Mutating a nanobody against a TetR/AcrR family regulator

The target, a TetR/AcrR family transcriptional regulator from Myxococcia: MSHAWLREEQSELASLKILDAAARAFAELGVSGTRMGQIARYAGCSRGTVYRYFKTRRDLHLAYIDRSARRLSGELSRELAGIGDPRTRLVEGLLGALRKVREDPGLIAWFDPQDAGATARLSRDSDVVEALSAAFVDRLARPGEAVDANGRRARWLVRIIVSLLTIPAENEAEERRLVEEFVVPGLMKASPGAPREAGRR

The starting nanobody: QVQLQESGGGLVQPGGSLRLSCAASGSPFGINDMGWYRQVPGKERELVATIFFDDDTEFADSARGRFTISRGNAKNTVYLQMNNLKPEDTAVYYCWSRQYGSDITDTWGQGTQVTVSS

Backbone model:
Amino acid sequence: MSHAWLREEQSELASLKILDAAARAFAELGVSGTRMGQIARYAGCSRGTVYRYFKTRRDLHLAYIDRSARRLSGELSRELAGIGDPRTRLVEGLLGALRKVREDPGLIAWFDPQDAGATARLSRDSDVVEALSAAFVDRLARPGEAVDANGRRARWLVRIIVSLLTIPAENEAEERRLVEEFVVPGLMKASPGAPREAGRR
Amino acid sequence: QVQLQESGGGLVQPGGSLRLSCAASGSPFGINDMGWYRQVPGKERELVATIFFDDDTEFADSARGRFTISRGNAKNTVYLQMNNLKPEDTAVYYCWSRQYGSDITDTWGQGTQVTVSS
């Protein structure tokens, strides 16, 4: 019997514990104020241990953002259950995502205006954030329908989310109006780009 | 490049059950929608069921209440449990997947025959 599966599970648990410690550190010290040694202290392990799992600060940052995006996507999906209308689902999904980030001290710390450029670049570089955003905006597109194959709508959504988290609308009612009137209608339009390759007739 | 491998088709009597499976490979992020379409000769391919990346589901009216769709633990395998099969369910069933990443790509399986006949 191979023990590779057990070692892999233990490695995943250790990585998650380090990311949980990073969340506490980010919330208390800010993202730019948090070093790998401080994360190790919050995790109760050595700096060497943190580096064994995350070779660079950037690797840890990407892992943190990717894990957070997956968790928030799952929580949001459960809240959106039962909403059949595509427009309503997009509006409530976007506003829900903003709310969930703001309610998480380890996540909202990333959107300090002084760090906005770095956070935007990291969000752009996350394949997981891009994929989850695309899955959210393209939910009801049928196979073979024209879709923005370059993911422009997903990247636009990410830019809007980063913008609203960094520089919030005046209040919740205004934020809802912006999303309803200016953001979601653009996300629902058919892409003018090349059709998806369906491959069959 | 995502590749799909289907299995589980066959011949069954009316009222019987079959379980189709579809395994996707080559999806590095595991963020995909998967589902099943079916085609009767001379007709267009029609939706049967979809399971979205977040495990929400959608069913054609003809399948609702009789069929269920689920993912395996790794989220890259999908199962279609078909119960109370009727002769009108006879078709070629195609697995379909949409992979999300830097590009959005749709992939079709080769199809598996389901025949419901007394």

The site combines a helical surface of the target, including R70, S77 and the stretch from D127 to D138, with a loop carrying R139, A141, R142 and P143. The nanobody meets it with all three CDRs and part of its framework. Numbering is sequential along each chain, with no antibody scheme, and mutations are always in the nanobody. All structures here are models, and their effects on binding are computed, not measured. Each trial is compared with the working design, the best one so far.

1. R98A shortens a CDR3 arginine that lies against target A141 and hydrogen-bonds to the backbone of A141 and R142. Predicted affinity falls sharply, and no reliable pose emerges. Alanine has neither the reach nor the side-chain hydrogen-bond donors of arginine, so an anchor to the target loop is probably lost.

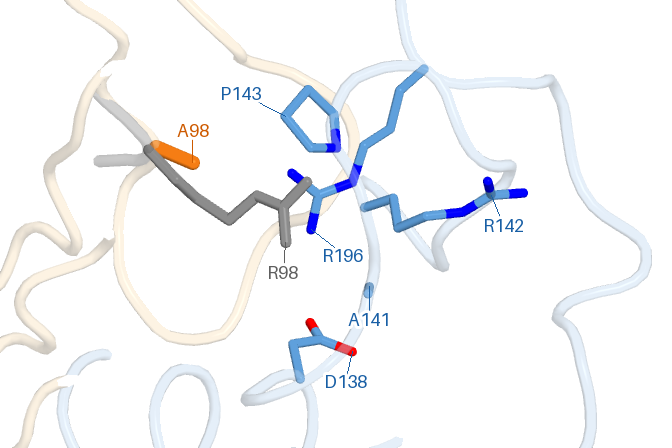
R98A overlaid on the earlier pose near target A141, R142 and P143, with the old side chain gray, the new one orange and target residues blue. Dashes in these pictures mark polar contacts in a single prediction; the text counts only contacts that most of the models share.

2. R98V+Y100V replaces that arginine and a CDR3 tyrosine resting on target A131, A134 and A135. The variant scores far below the working design and cannot be placed with confidence. Losing R98 could suffice, so the cost of valine at 100 is unknown.

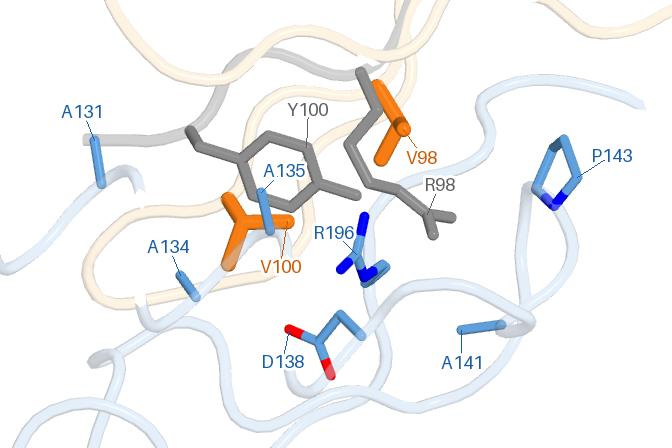
R98V+Y100V overlaid on the earlier pose near target A131, A134, A135 and A141.

3. F53Y adds a hydroxyl to a CDR2 ring that contacts target L132 and A135. The mutation is predicted to be tolerated, with no clear gain, and is not kept. The tyrosine retains both contacts and reaches target R139, while the framework loses touch with target R200. The shared ring probably does the useful work.

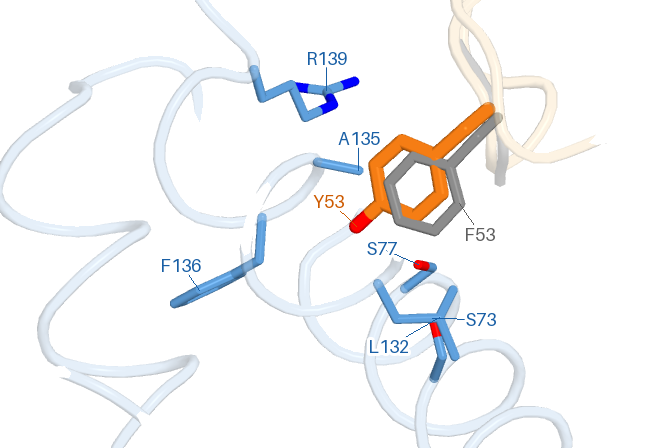
F53Y with target L132, A135 and R139.

4. R98K+D106G swaps the loop-binding arginine for lysine and removes a CDR3 aspartate that grazes target P143, G144 and E197. The pair heavily underperforms in silico. The nanobody adopts a different pose, in which neither new residue holds a steady contact. Positive charge alone may not replace arginine's branched hydrogen-bonding group, though the glycine could share the blame.

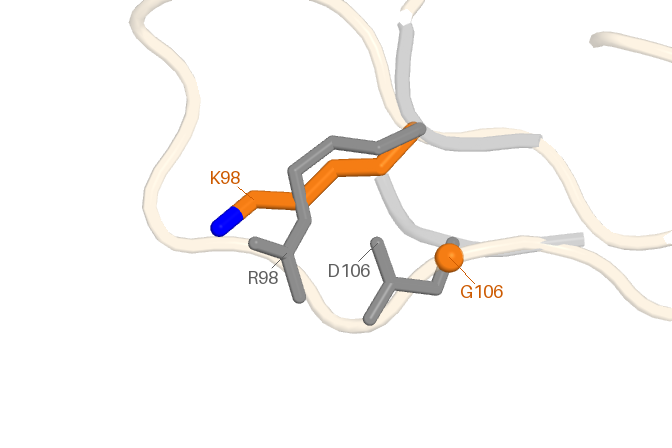
R98K+D106G with the old binder overlaid on the new pose and no target residue near enough to draw.

5. D54K+D56E alters two CDR2 aspartates. Both form salt bridges with target R139, and D54 also pairs with target R89 and hydrogen-bonds to target S77. By the model, the variant is far less likely to bind, and its pose is uncertain. Lysine facing two arginines is the likelier culprit, but it is not tested alone.

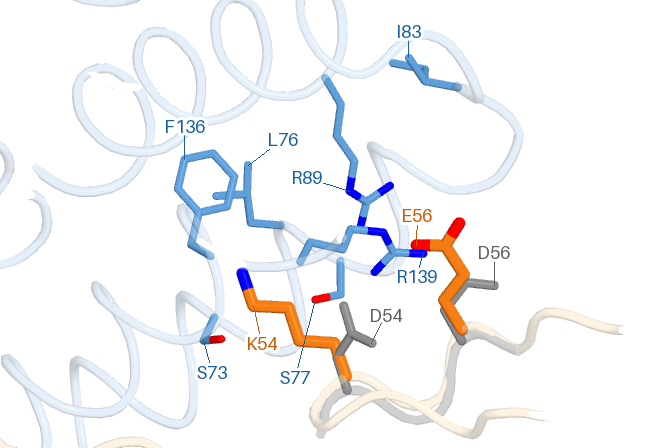
D54K+D56E overlaid on the earlier pose near target S77, R89 and R139.

6. D56S neutralizes just one of those aspartates, which lies against target R139. It scores level with the working design and is set aside. Serine hydrogen-bonds to R139 instead, while nanobody I104 gains contact with target V147 and the framework leaves target R200. The charge at 56 appears dispensable.

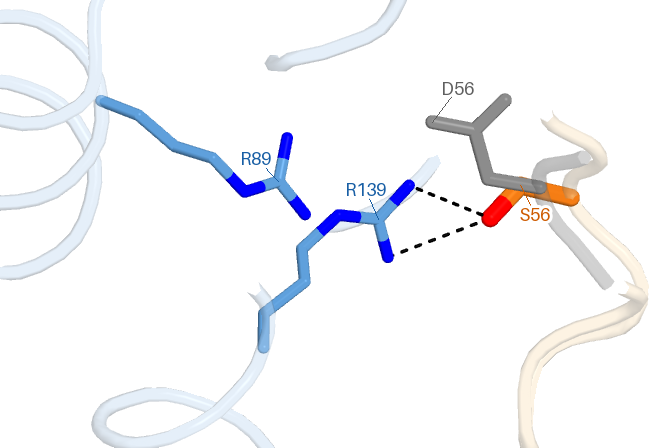
D56S with target R89 and R139.

7. D56I+T105R replaces the same R139 partner, along with a CDR3 threonine that has no steady target contact. Predicted affinity rises, and this becomes the working design. I56 settles against target S77, R105 remains unengaged, and nanobody S102 gains a backbone hydrogen bond to target R155. Some contacts lapse, including the bridge from nanobody D54 to target R89. Hydrophobic packing at 56 may explain the gain, but neither mutation is isolated.

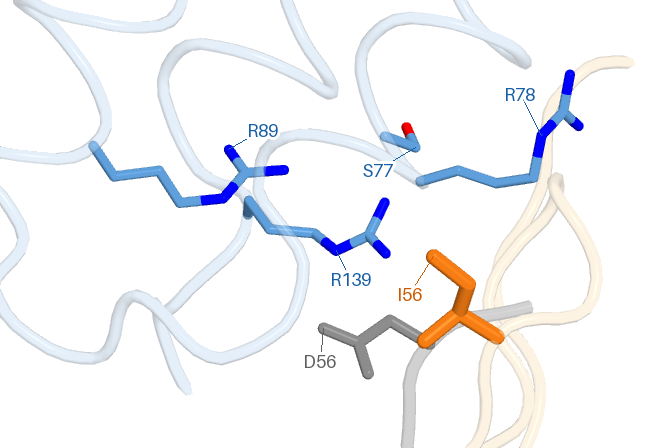
D56I with target S77, R78, R89 and R139.

8. F52S+Y100I removes two rings, one in CDR2 against target R139 and one in CDR3 over target A131, A134 and A135. The combination is predicted to be severely damaging and yields no dependable pose. Both replacements offer less packing surface, and either could be responsible.

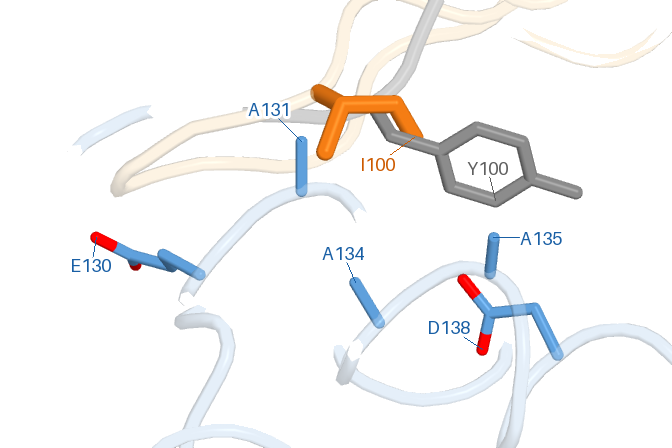
Y100I with target A131, A134 and A135.

9. Y100I+I104Y takes the ring off the target's alanine patch and puts one at 104. In the working design, I104 touches target A134, D138, A146 and A149, and shares a backbone hydrogen bond with A149. The variant scores far lower, with no convincing placement. A ring at 104 apparently cannot stand in for one at 100, and may be disruptive itself.

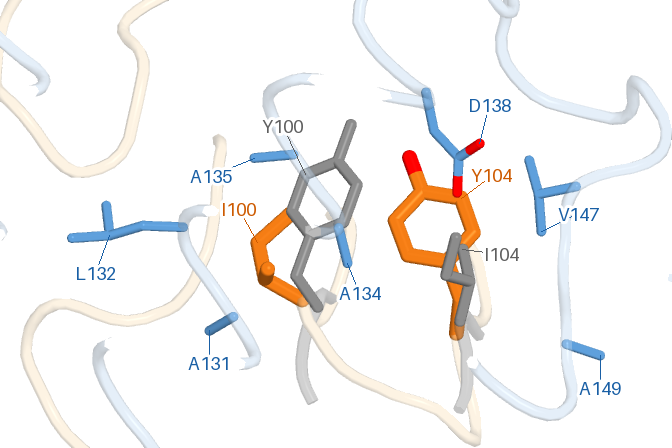
Y100I+I104Y with target A131, A134, A135, D138 and A149.

10. I31R+D106G changes a CDR1 isoleucine nestled against target V128, A131 and L132, and the aspartate that now contacts target P143 and hydrogen-bonds to the backbone of G144. Predicted affinity drops steeply, and the model settles on no pose. A charge on a hydrophobic patch and a lost hydrogen bond are both plausible causes.

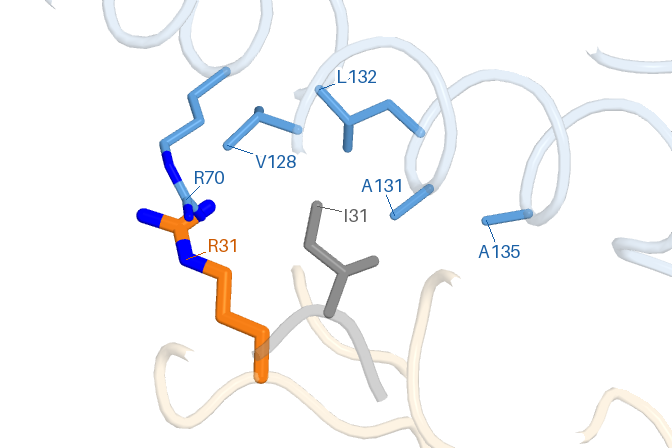
I31R overlaid on the earlier pose near target V128, A131 and L132.

11. F52V trims the ring lying against target R139. It underperforms in silico by a wide margin. Valine still touches R139, but nanobody D54 loses its bridge to that arginine, W96 leaves target P143, and R98 loses its hydrogen bond to target A141. New salt bridges, from nanobody D33 to target R139 and from R98 to target D138, do not compensate, and D33 also nears the like-charged D138. The ring probably helps position the surrounding contacts.

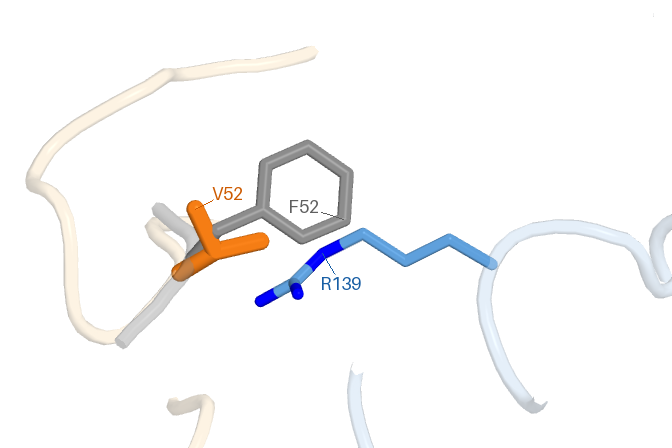
F52V with target R139.

12. Y100F+S102L removes the hydroxyl from the ring on the alanine patch and replaces the CDR3 serine whose backbone bonds to target R155. The variant scores below the working design. F100 keeps all three alanine contacts, but L102 loses the R155 bond and only brushes target D127 and E130. Leucine may be ill suited to these acidic neighbors, although the missing hydroxyl could also matter.

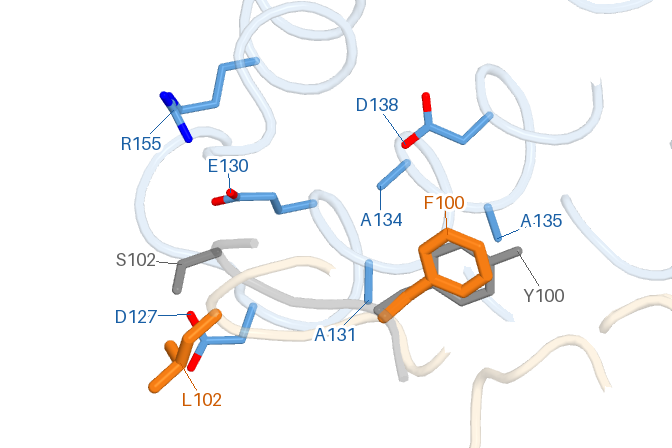
Y100F+S102L with target D127, E130, A131, A134, A135 and R155.

13. I104R puts a long, charged side chain in place of the isoleucine touching target A134, D138, A146 and A149. It is predicted to be advantageous and joins the working design. Arginine keeps only A134 of those partners but adds a salt bridge to target E130. That pairing may outweigh its proximity to positively charged target R155 and the loss of nanobody S102's bond to that residue.

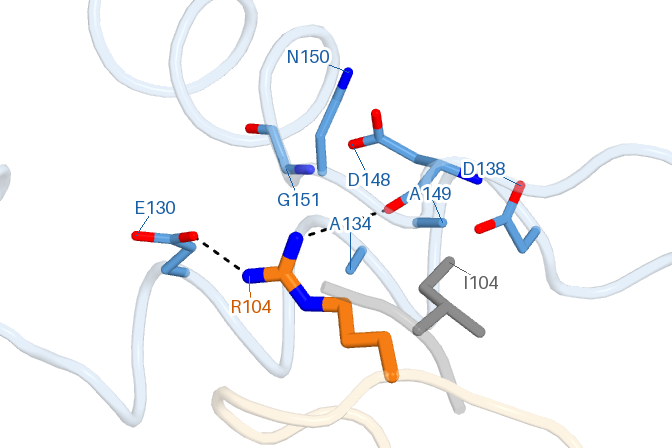
I104R with target E130, A134, D138 and A149.

14. Y100I+D106P replaces the tyrosine on the alanine patch and the aspartate that engages target P143 and G144. The model finds binding much less likely and offers no trustworthy pose. Every variant with isoleucine at 100 has fared badly, which suggests a need for the ring, but each carries a second mutation.

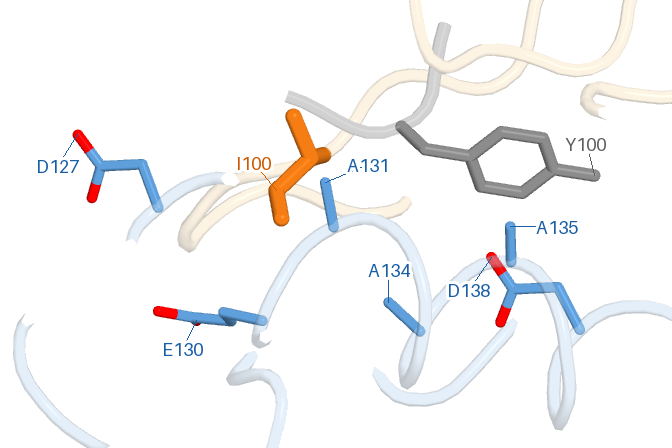
Y100I with target A131, A134 and A135.

15. D106P alone tests the aspartate at target P143 and G144. Predicted affinity falls a long way. Proline touches target G144 and E145 but makes no hydrogen bond. Nanobody E58 also loses its salt bridge to target R142, and W108 leaves target P143. The aspartate probably helps secure this loop, and proline may additionally constrain CDR3.

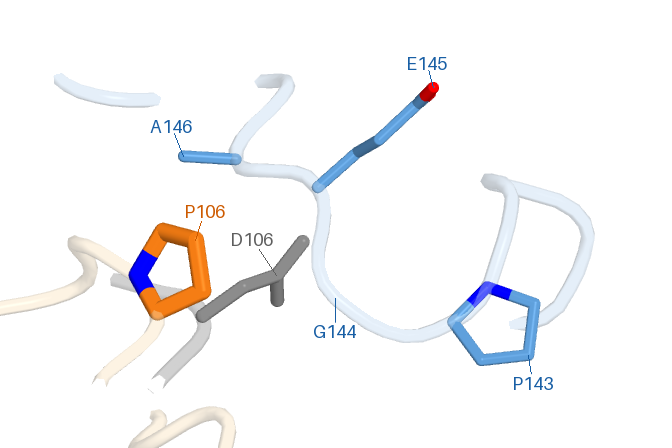
D106P with target P143, G144 and E145.

16. F29Y+G30S modifies a CDR1 ring now resting on target A131 and the adjacent glycine, which makes no steady contact. The pair outperforms the working design in silico and replaces it. Y29 stays on A131, and S30 makes only glancing contact with target R70. These contacts hardly explain the gain, and neither mutation can be credited alone.

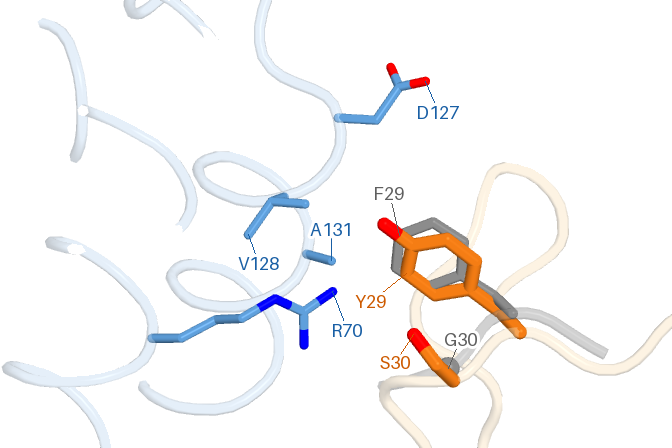
F29Y+G30S with target R70, D127, V128 and A131.

17. Y29N exchanges the ring on target A131 for a small polar amide. The mutation is predicted to be damaging. Asparagine finds no steady partner, and nanobody R98 loses a hydrogen bond to the backbone of target D138. A large side chain seems necessary to reach the helix from here.

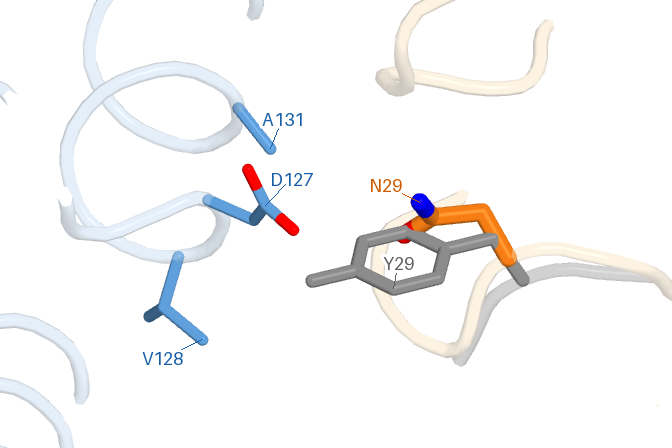
Y29N with target D127, V128 and A131.

18. I31T+I56P replaces two isoleucines, the first against target R70, V128, A131 and L132, the second against target S77 and R78. The variant scores far below the working design. The pose shifts, T31 keeps only A131, and nanobody Y29 loses its contact, while P56 retains its partners and adds target G74. Poorer coverage of the hydrophobic patch is a likely cause, though proline may contribute.

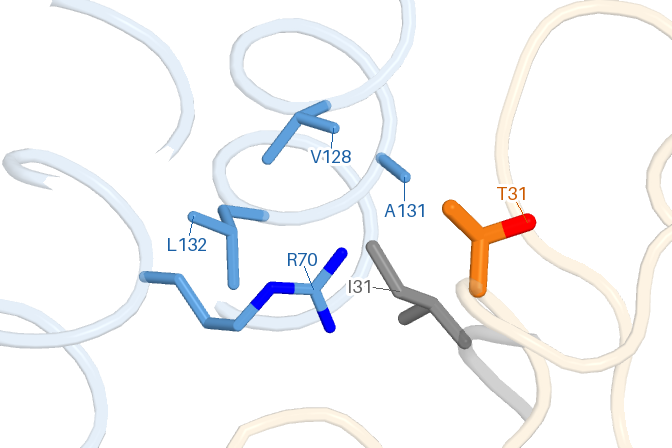
I31T with target R70, V128, A131 and L132.

The best design is that of trial 16, carrying F29Y+G30S+D56I+I104R+T105R. It scores far above the starting nanobody, and its interface is modelled with confidence.

Final sequence: QVQLQESGGGLVQPGGSLRLSCAASGSPYSINDMGWYRQVPGKERELVATIFFDDITEFADSARGRFTISRGNAKNTVYLQMNNLKPEDTAVYYCWSRQYGSDRRDTWGQGTQVTVSS

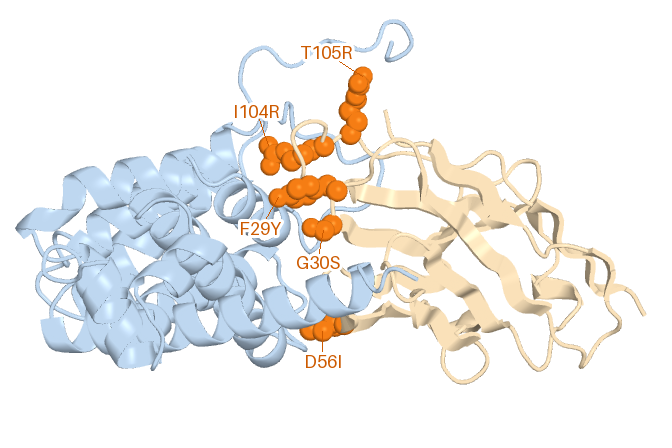
The final complex, with the target pale blue, the nanobody pale orange and side chains that differ from the start as orange spheres.

On the target's helical patch of V128, A131, L132, A134 and A135, the predictions favor broad hydrophobic cover from the nanobody: isoleucine at 31 and rings at 29, 53 and 100. Phenylalanine and tyrosine serve about equally at 53, while the evidence for 31 and 100 comes only from paired mutations. Arginine is preferred to isoleucine at 104, although the final model shows it against target A134 without the earlier bridge to E130.

Along the target loop, the predictions favor nanobody R98 and D106 for hydrogen bonds to the backbone, with F52 and D54 engaging target R139. Nanobody E58 pairs with target R142, and Y37, W96 and W108 gather around target P143. Position 56 needs no charge and accommodates isoleucine beside target S77 and R78. The clearest things to avoid are shortening R98, shrinking the rings at 29 or 52, and placing proline at 106. Paired mutations also argue against a positive charge at 31 or 54.